The target was spore-associated protein A from Streptomycetaceae.

Target sequence: MNGTYNGSCGAGYSEIDSLDISGYGRTFLTWNKSNGYNCVVTQKYGANDGPVALYYMTAWIQRTADGFEEEDKNLYRHYAGPVYANGRATCINWGGYVDDAPTGAYQFRSHCG

Starting antibody Fv, with each chain numbered sequentially: VH: EVQLVESGGGLVQPKGSLKLSCAASGFPFRLESMNWVRQAPGKGLEWVARITPLSFGYVTYYADSVKDRFTISRDDSQSMLYLQMNNLKTEDTAMYYCVRGKPDYWGQGTSVTVSS VL: DIQMTQSPASLSASVGETVTITCRASGNIDNRLAWFQQKQGKSPQLLVYNANKLADGVPSRFSGSGSGTQYSLKINSLQPEDFGSYYCQHSYSFPYTFGGGTKLEIK

Co-folded model of the target and the binder:
Amino acid sequence: MNGTYNGSCGAGYSEIDSLDISGYGRTFLTWNKSNGYNCVVTQKYGANDGPVALYYMTAWIQRTADGFEEEDKNLYRHYAGPVYANGRATCINWGGYVDDAPTGAYQFRSHCG
Amino acid sequence: EVQLVESGGGLVQPKGSLKLSCAASGFPFRLESMNWVRQAPGKGLEWVARITPLSFGYVTYYADSVKDRFTISRDDSQSMLYLQMNNLKTEDTAMYYCVRGKPDYWGQGTSVTVSS
Amino acid sequence: DIQMTQSPASLSASVGETVTITCRASGNIDNRLAWFQQKQGKSPQLLVYNANKLADGVPSRFSGSGSGTQYSLKINSLQPEDFGSYYCQHSYSFPYTFGGGTKLEIK
Repeated sequence: MNGTYNGSCGAGYSEIDSLDISGYGRTFLTWNKSNGYNCVVTQKYGANDGPVALYYMTAWIQRTADGFEEEDKNLYRHYAGPVYANGRATCINWGGYVDDAPTGAYQFRSHCG
Repeated sequence: EVQLVESGGGLVQPKGSLKLSCAASGFPFRLESMNWVRQAPGKGLEWVARITPLSFGYVTYYADSVKDRFTISRDDSQSMLYLQMNNLKTEDTAMYYCVRGKPDYWGQGTSVTVSS
Repeated sequence: DIQMTQSPASLSASVGETVTITCRASGNIDNRLAWFQQKQGKSPQLLVYNANKLADGVPSRFSGSGSGTQYSLKINSLQPEDFGSYYCQHSYSFPYTFGGGTKLEIK
């Protein structure tokens, strides 16, 4: 049940935080110091271990300063995202969801910088 | 098939109240941001309110023109969206649409007339 | 708030003509722009999303273009069923505001 960031945000992005989604998956927040972008990816636990089935999954990011928002929401086998926002000098809201978790996992006014 | 069916519109006097409902089906309602958009007779479209899904923490947003008078809410177990409208004014007279997403699907609308 | 300025407010054209409707945003919206068609007495329907992507079932005579703050909807070879009102809307940041609309009358 351990989820490790899969690198889907691409080169230059490093994990800076993550949240458990009620034991169904994990949403990861990454940061690219060279361009100032944050990126979110949500990964299902056990995606590499069992049968490949489709689950509704989301990854989202929002800037608090102006409300800019990106979301990836669909039936996926392994992960949702990447979604990006320029997070330089602003706080972000971010999170994710994996079916059939009772709640999403998210954080508001996070990583201001 | 996606369906959004609004109800609860009618004729109401100024300073009165009304609650609109929207029954959703054909998609995973719990995963969608939902909106109310209105259109005064012969006029353009005006966004009114938005509520995010459970994955976003059910955050609500309002147009300045309705802030503190209108309350958007949702019941994911019944796939219902609501708009409680209080202290109604004649300028609130419009067709009110239940709208999914950013938006991508519109209901047929329910008519609200605020008149003395 | 980002304001959408849509022009023209009204337009008359003949069947078979090509028309263009424009929207200007008061700030960059990075192609987060949709176009809607509203026929008399009906609710709006999505035509174009993300500035240039046609929604399912929309005829190829419709096309969207633009970037930054300037966007256009083009309708080639107008058909009788194309008359009605057209609206743009951005979804870049809250609130998601609409243009003032264009009433297209077929002559």

Nothing was measured at the bench; every structure and every effect on binding was predicted by a model.

The first step made the substitutions heavy Pro28→Leu/Gly57→Arg. Heavy Pro28, in CDR-H1, had rested against target Tyr56, while heavy Gly57, in CDR-H2, had only grazed target Tyr106. Against the parent, the best design so far, this variant lost heavily on predicted affinity. It could not be placed reliably on the target, so its new contacts were unknown. Loosening one loop by removing a proline, or crowding the other with an arginine, could each have been responsible.

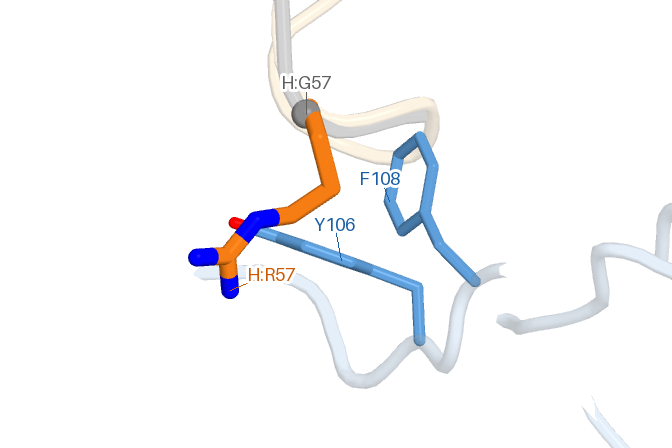
Heavy Gly57→Arg is overlaid on the parent's pose near target Tyr106 and Phe108, with the old residue gray, the new one orange and the target's residues blue. The close-ups each come from a single predicted structure, whose polar contacts are dashed; the discussion ignores those that don't recur across predictions.

The next step tried heavy Pro28→Tyr/Gly57→Ser, at the same positions beside target Tyr56 and Tyr106. Taken as a pair, these substitutions appeared to disfavor modelled binding strongly. Again no dependable binding arrangement emerged. Glycine allows backbone angles that are difficult even for serine, which might have mattered, but the proline had also been removed both times.

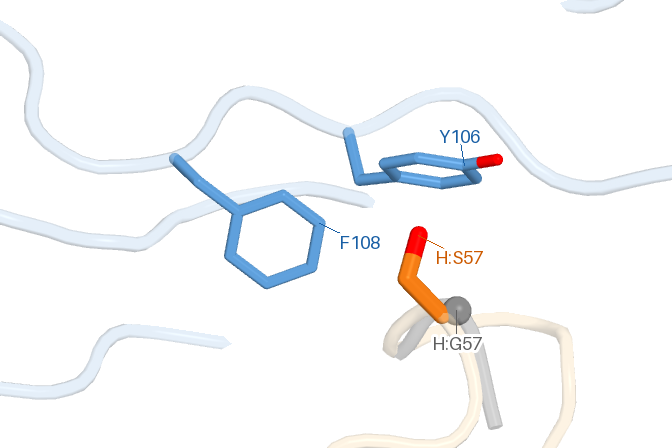
Heavy Gly57→Ser is shown with target Tyr106 and Phe108.

Light Phe94→Gly removed a CDR-L3 ring that had lightly brushed target Gln62, Gly67 and Glu69. The predicted outcome was a large loss of binding to the target. The variant's placement was uncertain, and such faint original contacts did not explain so large an effect. Possibly the ring supported the loop's shape, and glycine left it too flexible.

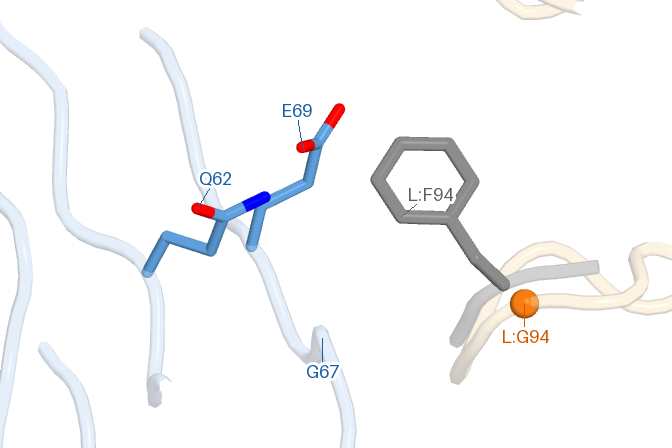
Light Phe94→Gly is shown with target Gln62, Gly67 and Glu69.

Heavy Ser55→Phe changed a CDR-H2 residue that had made a backbone hydrogen bond to target Trp60 and lain against target Tyr97. Given this substitution, the binder was expected to bind the target far worse. The model found no convincing fit for it. A plausible reading was that the backbone approached the target closely here, leaving little room for a ring. The starting design remained the parent.

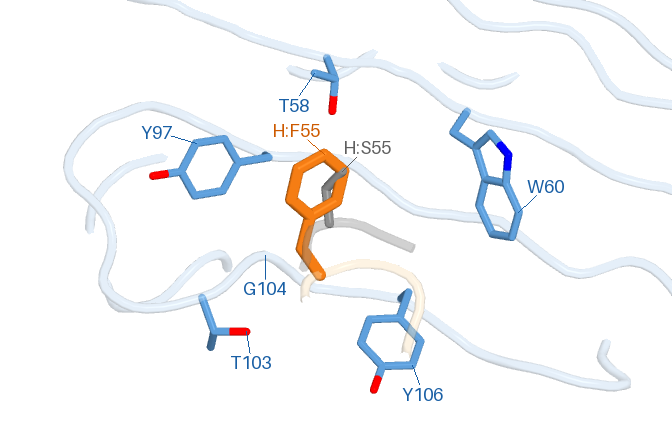
Heavy Ser55→Phe is shown among target Thr58, Trp60, Tyr97 and their neighbors.

The following step combined heavy Leu31→His/Phe56→Met/Asp104→Pro. Heavy Leu31 had touched target Tyr56 and Tyr97 and made a backbone hydrogen bond to target Lys73. Heavy Phe56 had lain against target Trp60, Glu69 and Glu71, while heavy Asp104, in CDR-H3, had no lasting contact. With these substitutions predicted binding went up, and all three passed into the new parent.

Heavy His31 kept the leucine's contacts, heavy Met56 kept target Trp60 and Glu69, and heavy Pro104 still did not engage the target. Elsewhere, heavy Arg30 gained a salt bridge to target Asp100 and light Ser93 settled against target Asp66, while heavy Pro28 left target Tyr56. The antibody may have seated itself a little differently, but no single substitution could be credited.

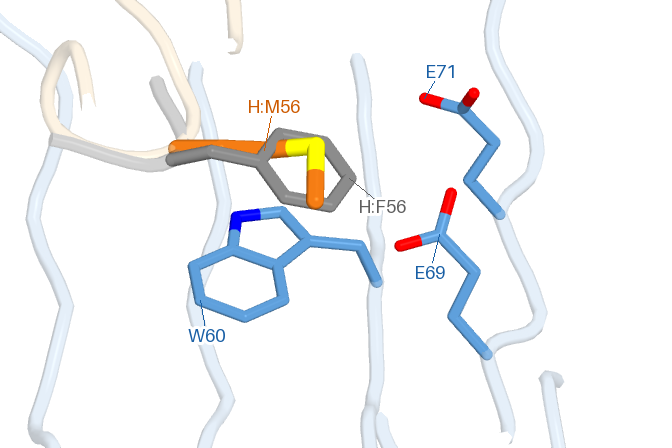
Heavy Phe56→Met is shown with target Trp60, Glu69 and Glu71.

Heavy Ser55→Pro/Lys102→Asp replaced the serine at target Trp60 and Tyr97, along with a CDR-H3 lysine that now only just reached target Glu69. Against the parent, the variant lost by a wide margin on computed affinity. No trustworthy complex was obtained. Proline restricts the backbone and lacks an amide hydrogen, which could have disturbed the bond to target Trp60, and the aspartate might have been repelled by target Glu69.

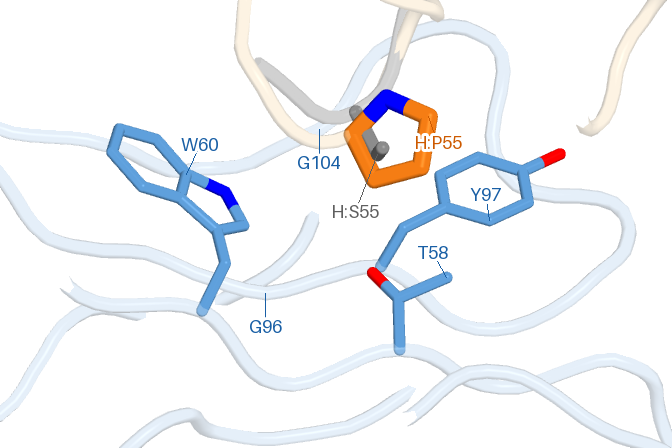
Heavy Ser55→Pro is overlaid on the parent's pose near target Thr58, Trp60 and Tyr97.

Heavy Leu54→Ser shortened a CDR-H2 side chain that had leaned on target Tyr97 and Thr103. Taken on its own, it appeared to disfavor predicted binding. The serine gave up both contacts and merely skimmed target Tyr106, and the salt bridge from heavy Arg30 to target Asp100 disappeared. The leucine's hydrophobic bulk probably covered the target's aromatic ring in a way that a small polar group could not.

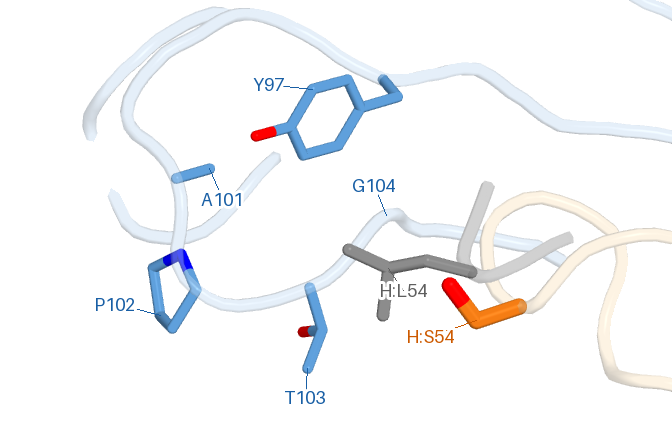
Heavy Leu54→Ser is shown with target Tyr97 and the target loop from Ala101 to Gly104.

Next came heavy Ser55→Asp/light Tyr92→Trp. The serine had sat at target Trp60 and Tyr97, while the CDR-L3 tyrosine had hydrogen-bonded to target Arg63 and pressed against target Phe68. The computed outcome was a severe loss of binding. The model could not settle on a complex, so the cause stayed open. Burying an aspartate's charge would probably have been costly, and tryptophan, besides being larger, lacked the tyrosine's hydroxyl.

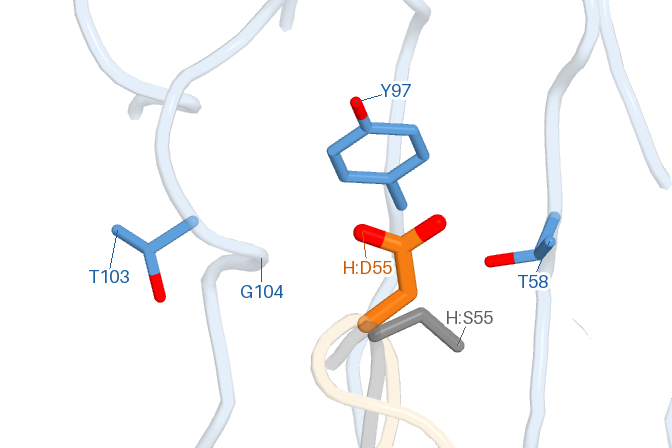
Heavy Ser55→Asp is overlaid on the parent's pose near target Thr58, Tyr97, Thr103 and Gly104.

Heavy Pro53→Ser/Ser55→Ala changed that same serine at target Trp60 and Tyr97, together with a nearby proline that had made no consistent contact. Given this pair, the binder was expected to bind the target better, and the variant became the parent.

Heavy Ala55 preserved both interactions and added contact with target Thr58. Heavy Ser53 came just within reach of target Glu71, while heavy Leu54 slipped off target Thr103. The hydroxyl at heavy position 55 thus seemed dispensable, since the hydrogen bond used the backbone. A methyl group may have suited this snug site better, although freeing the loop from its proline could equally have helped.

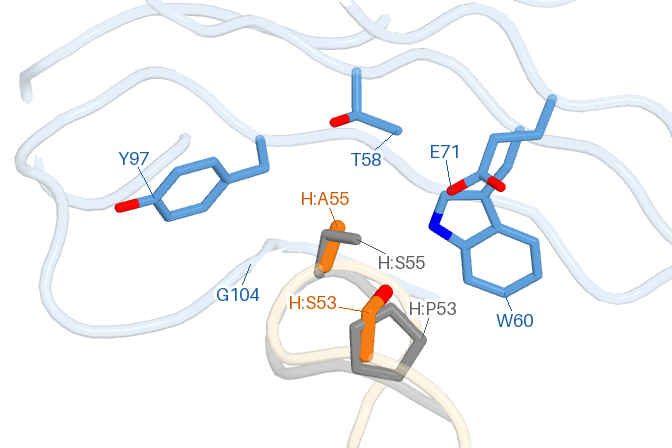
Heavy Pro53→Ser/Ser55→Ala is shown with target Thr58, Trp60, Glu71 and Tyr97.

Heavy Ala55→Tyr then replaced the alanine lying among target Thr58, Trp60 and Tyr97. With this substitution, modelled binding went down. The tyrosine held on to target Trp60 and Tyr97 but not Thr58. Heavy His31 and Leu54 both lost target Tyr97, and heavy Arg30 lost its salt bridge to target Asp99. Making room for the ring apparently displaced neighboring contacts, consistent with the earlier phenylalanine result.

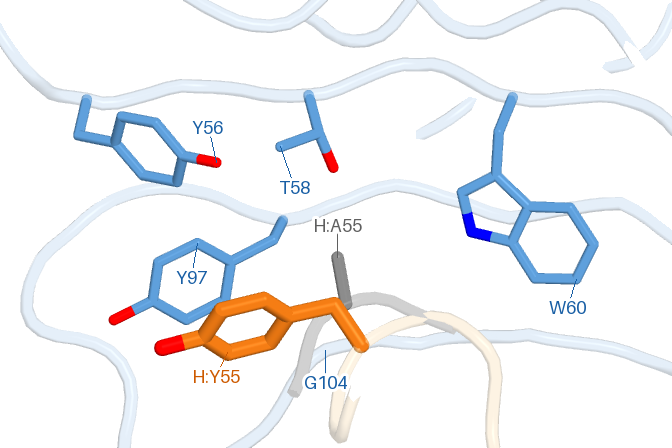
Heavy Ala55→Tyr is shown with target Tyr56, Thr58, Trp60 and Tyr97.

Heavy Ala55→Thr/Gly57→Ser modestly enlarged both that alanine and the glycine at the edge of target Tyr106. Against the parent, the variant lost badly on predicted affinity. Yet the threonine kept all the alanine's contacts and added a hydrogen bond to target Glu71, and the serine sat more firmly on target Tyr106. The contacts did not explain the loss. Loop strain, from the branched threonine or the missing glycine, was one possibility.

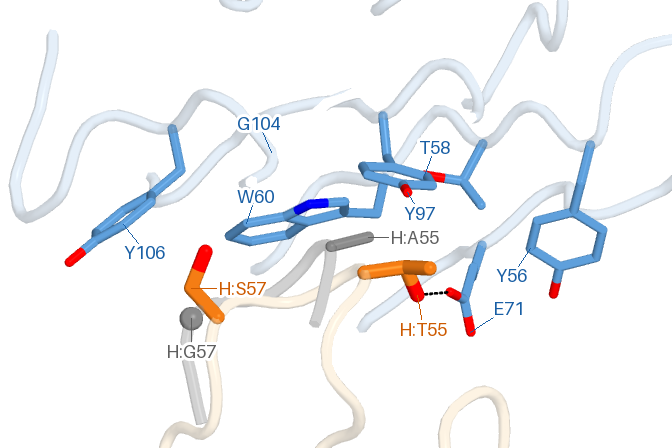
Heavy Ala55→Thr/Gly57→Ser is shown with target Thr58, Trp60, Glu71, Tyr97 and Tyr106.

Heavy Val59→Ala trimmed a CDR-H2 side chain that had rested on target Phe108. Taken on its own, the substitution appeared to favor computed binding, and it was carried into the parent. The alanine still touched target Phe108, so the contacts offered no clear reason. Perhaps the smaller group met the ring with less crowding.

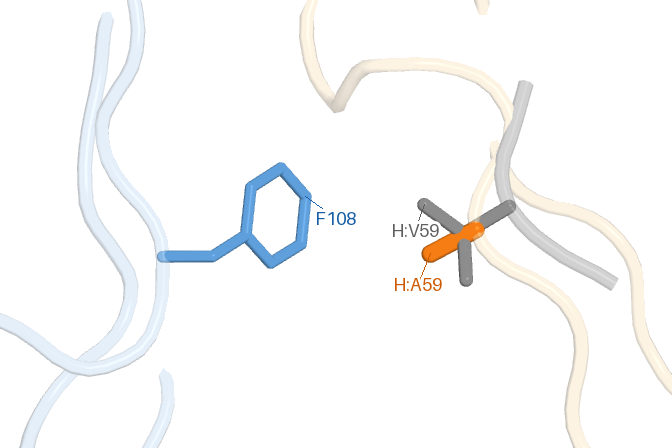
Heavy Val59→Ala is shown with target Phe108.

Another step joined heavy Glu32→Asp/heavy Leu54→Trp/light Phe94→Leu. The glutamate had formed a salt bridge with target Lys73, and heavy Leu54 had covered target Tyr97. In this parent, light Phe94 lay against target Gly67 and shared a backbone-to-backbone hydrogen bond with target Asp66. The predicted outcome was a loss of binding to the target.

All three new residues kept those interactions, and the tryptophan also reached target Pro102 and Thr103. However, heavy His31 lost target Tyr97, and heavy Ala55 lost target Thr58 and Tyr97. The bulky indole may have gained its contacts at its neighbors' expense, though its effect was not isolated.

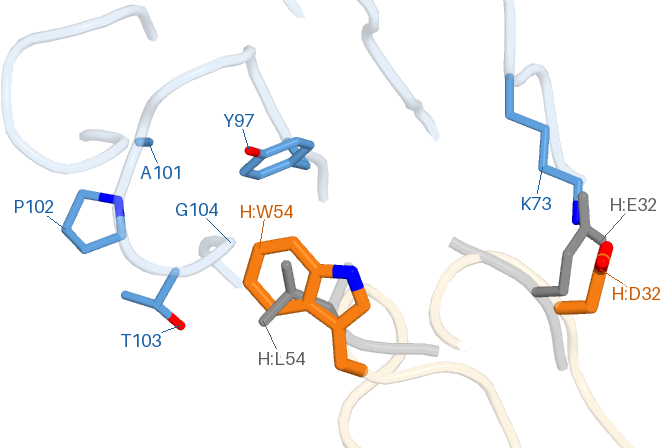
Heavy Glu32→Asp/Leu54→Trp is shown with target Lys73, Tyr97, Pro102 and Thr103.

Heavy Arg30→Ile/heavy Glu32→Ser/light Ser93→Asn altered two CDR-H1 residues that had formed salt bridges with target Asp99 and Lys73, respectively, and a serine touching target Asp66. Given these substitutions, the binder was expected to bind the target worse. The isoleucine made no stable contact, and the new serine scarcely reached target Lys73. The asparagine stayed on target Asp66, and heavy Met56 regained a contact with target Glu69 that the parent had lacked. Losing both charge pairs was the likeliest cause.

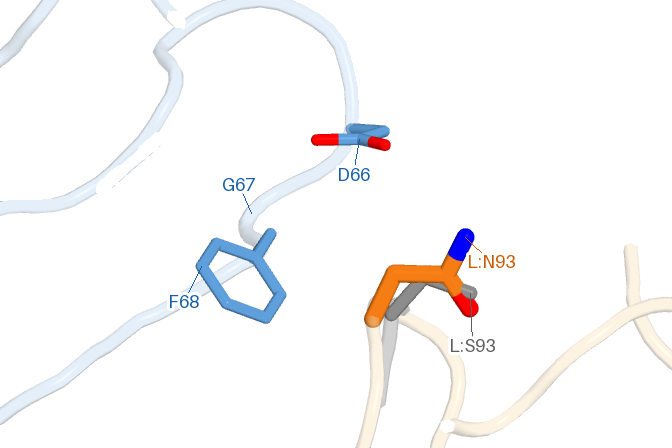
Light Ser93→Asn is shown with target Asp66, Gly67 and Phe68.

Heavy Leu54→Phe/light Arg32→Lys exchanged the leucine on target Tyr97 and a CDR-L1 arginine that had touched target Phe68 and formed a salt bridge with target Glu70. With this pair, predicted binding stayed about level, and the parent was retained. The phenylalanine kept target Tyr97 and the lysine kept target Phe68, but the salt bridge vanished, as did the contact between heavy Ala55 and target Thr58. Either both conservative changes were tolerated or their effects offset each other.

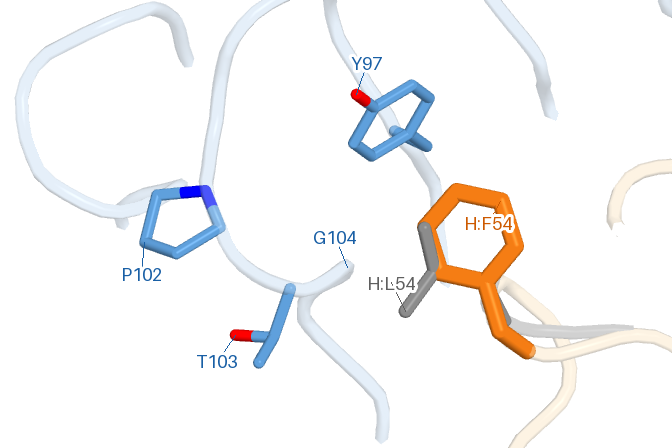
Heavy Leu54→Phe is shown with target Tyr97, Pro102, Thr103 and Gly104.

Heavy His31→Tyr/light Tyr92→Met/light Ser93→Arg again involved both chains. The histidine had touched target Tyr56 and Tyr97 and bonded through its backbone to target Lys73. Light Tyr92 had engaged target Arg63 and Phe68, and light Ser93 had met target Asp66. Against the parent, the variant lost on modelled affinity.

Heavy Tyr31 kept its other interactions but traded target Tyr97 for a hydrogen bond to target Asp99. Light Met92 retained target Phe68 without the hydrogen bond to target Arg63. Light Arg93 spanned target Asp66 and Gly67, and light Arg32 gained a hydrogen bond to the backbone of target Glu69. These additions apparently did not repay what was lost.

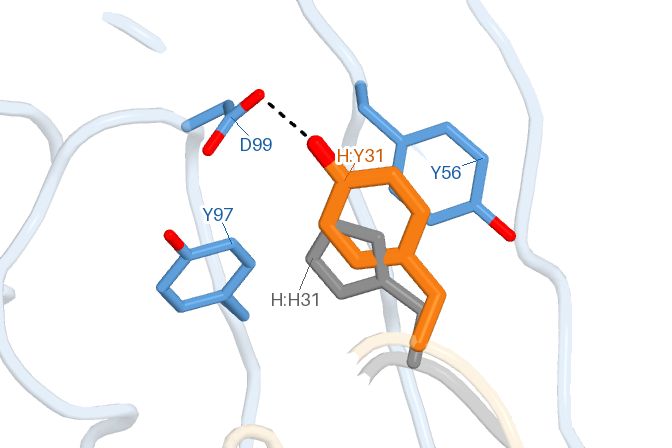
Heavy His31→Tyr is shown with target Tyr56, Tyr97 and Asp99.

The best design overall carried heavy Leu31→His/Pro53→Ser/Ser55→Ala/Phe56→Met/Val59→Ala/Asp104→Pro, with the light chain unchanged. It was predicted to bind far better than the starting antibody, and its interface was modelled with confidence.

Final sequences: VH: EVQLVESGGGLVQPKGSLKLSCAASGFPFRHESMNWVRQAPGKGLEWVARITSLAMGYATYYADSVKDRFTISRDDSQSMLYLQMNNLKTEDTAMYYCVRGKPPYWGQGTSVTVSS VL: DIQMTQSPASLSASVGETVTITCRASGNIDNRLAWFQQKQGKSPQLLVYNANKLADGVPSRFSGSGSGTQYSLKINSLQPEDFGSYYCQHSYSFPYTFGGGTKLEIK

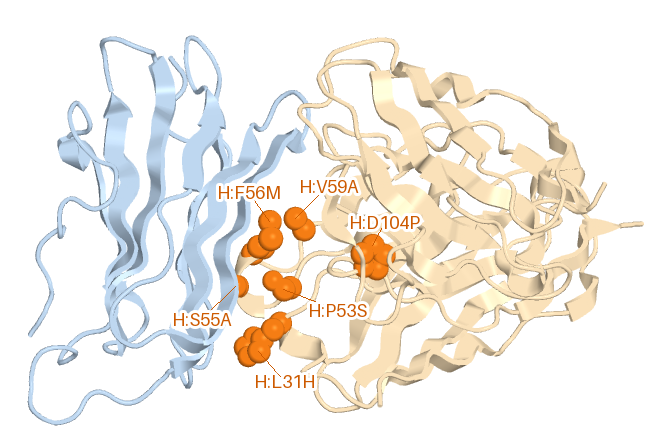
The whole final complex is shown with the target pale blue, the binder pale orange and the side chains that differ from the start as orange spheres.

Taken together, the predictions favored a compact CDR-H2 against target Thr58, Trp60 and Tyr97. Heavy position 55 did best when small and uncharged, with its backbone bonded to target Trp60. Heavy position 54 suited a hydrophobic residue such as leucine, or perhaps phenylalanine, on target Tyr97. Alanine at heavy position 59, against target Phe108, was the only gain traced to a single substitution. Heavy His31 and Met56 also met aromatic target residues, but arrived as part of a group.

Around this center, the predictions favored complementary charges, with heavy Arg30 facing target Asp99 and heavy Glu32 facing target Lys73. Heavy Arg50 and Tyr61, never varied, added a salt bridge to target Glu69 and a hydrogen bond to target Gln62. On the light chain, the preferred residues were Tyr92, offering a ring to target Phe68 and a hydrogen bond to target Arg63, and Phe94, lying along target Asp66 and Gly67.

The predictions argued against aromatic rings at heavy position 55, serine at heavy position 54 and glycine at light position 94. Replacing heavy Gly57 or Pro28, removing the CDR-H1 charges, or putting proline, aspartate or threonine at heavy position 55 also accompanied losses, though only ever in combination. Extra contacts did not reliably improve predicted binding, especially when the existing fit around target Tyr97 was disturbed.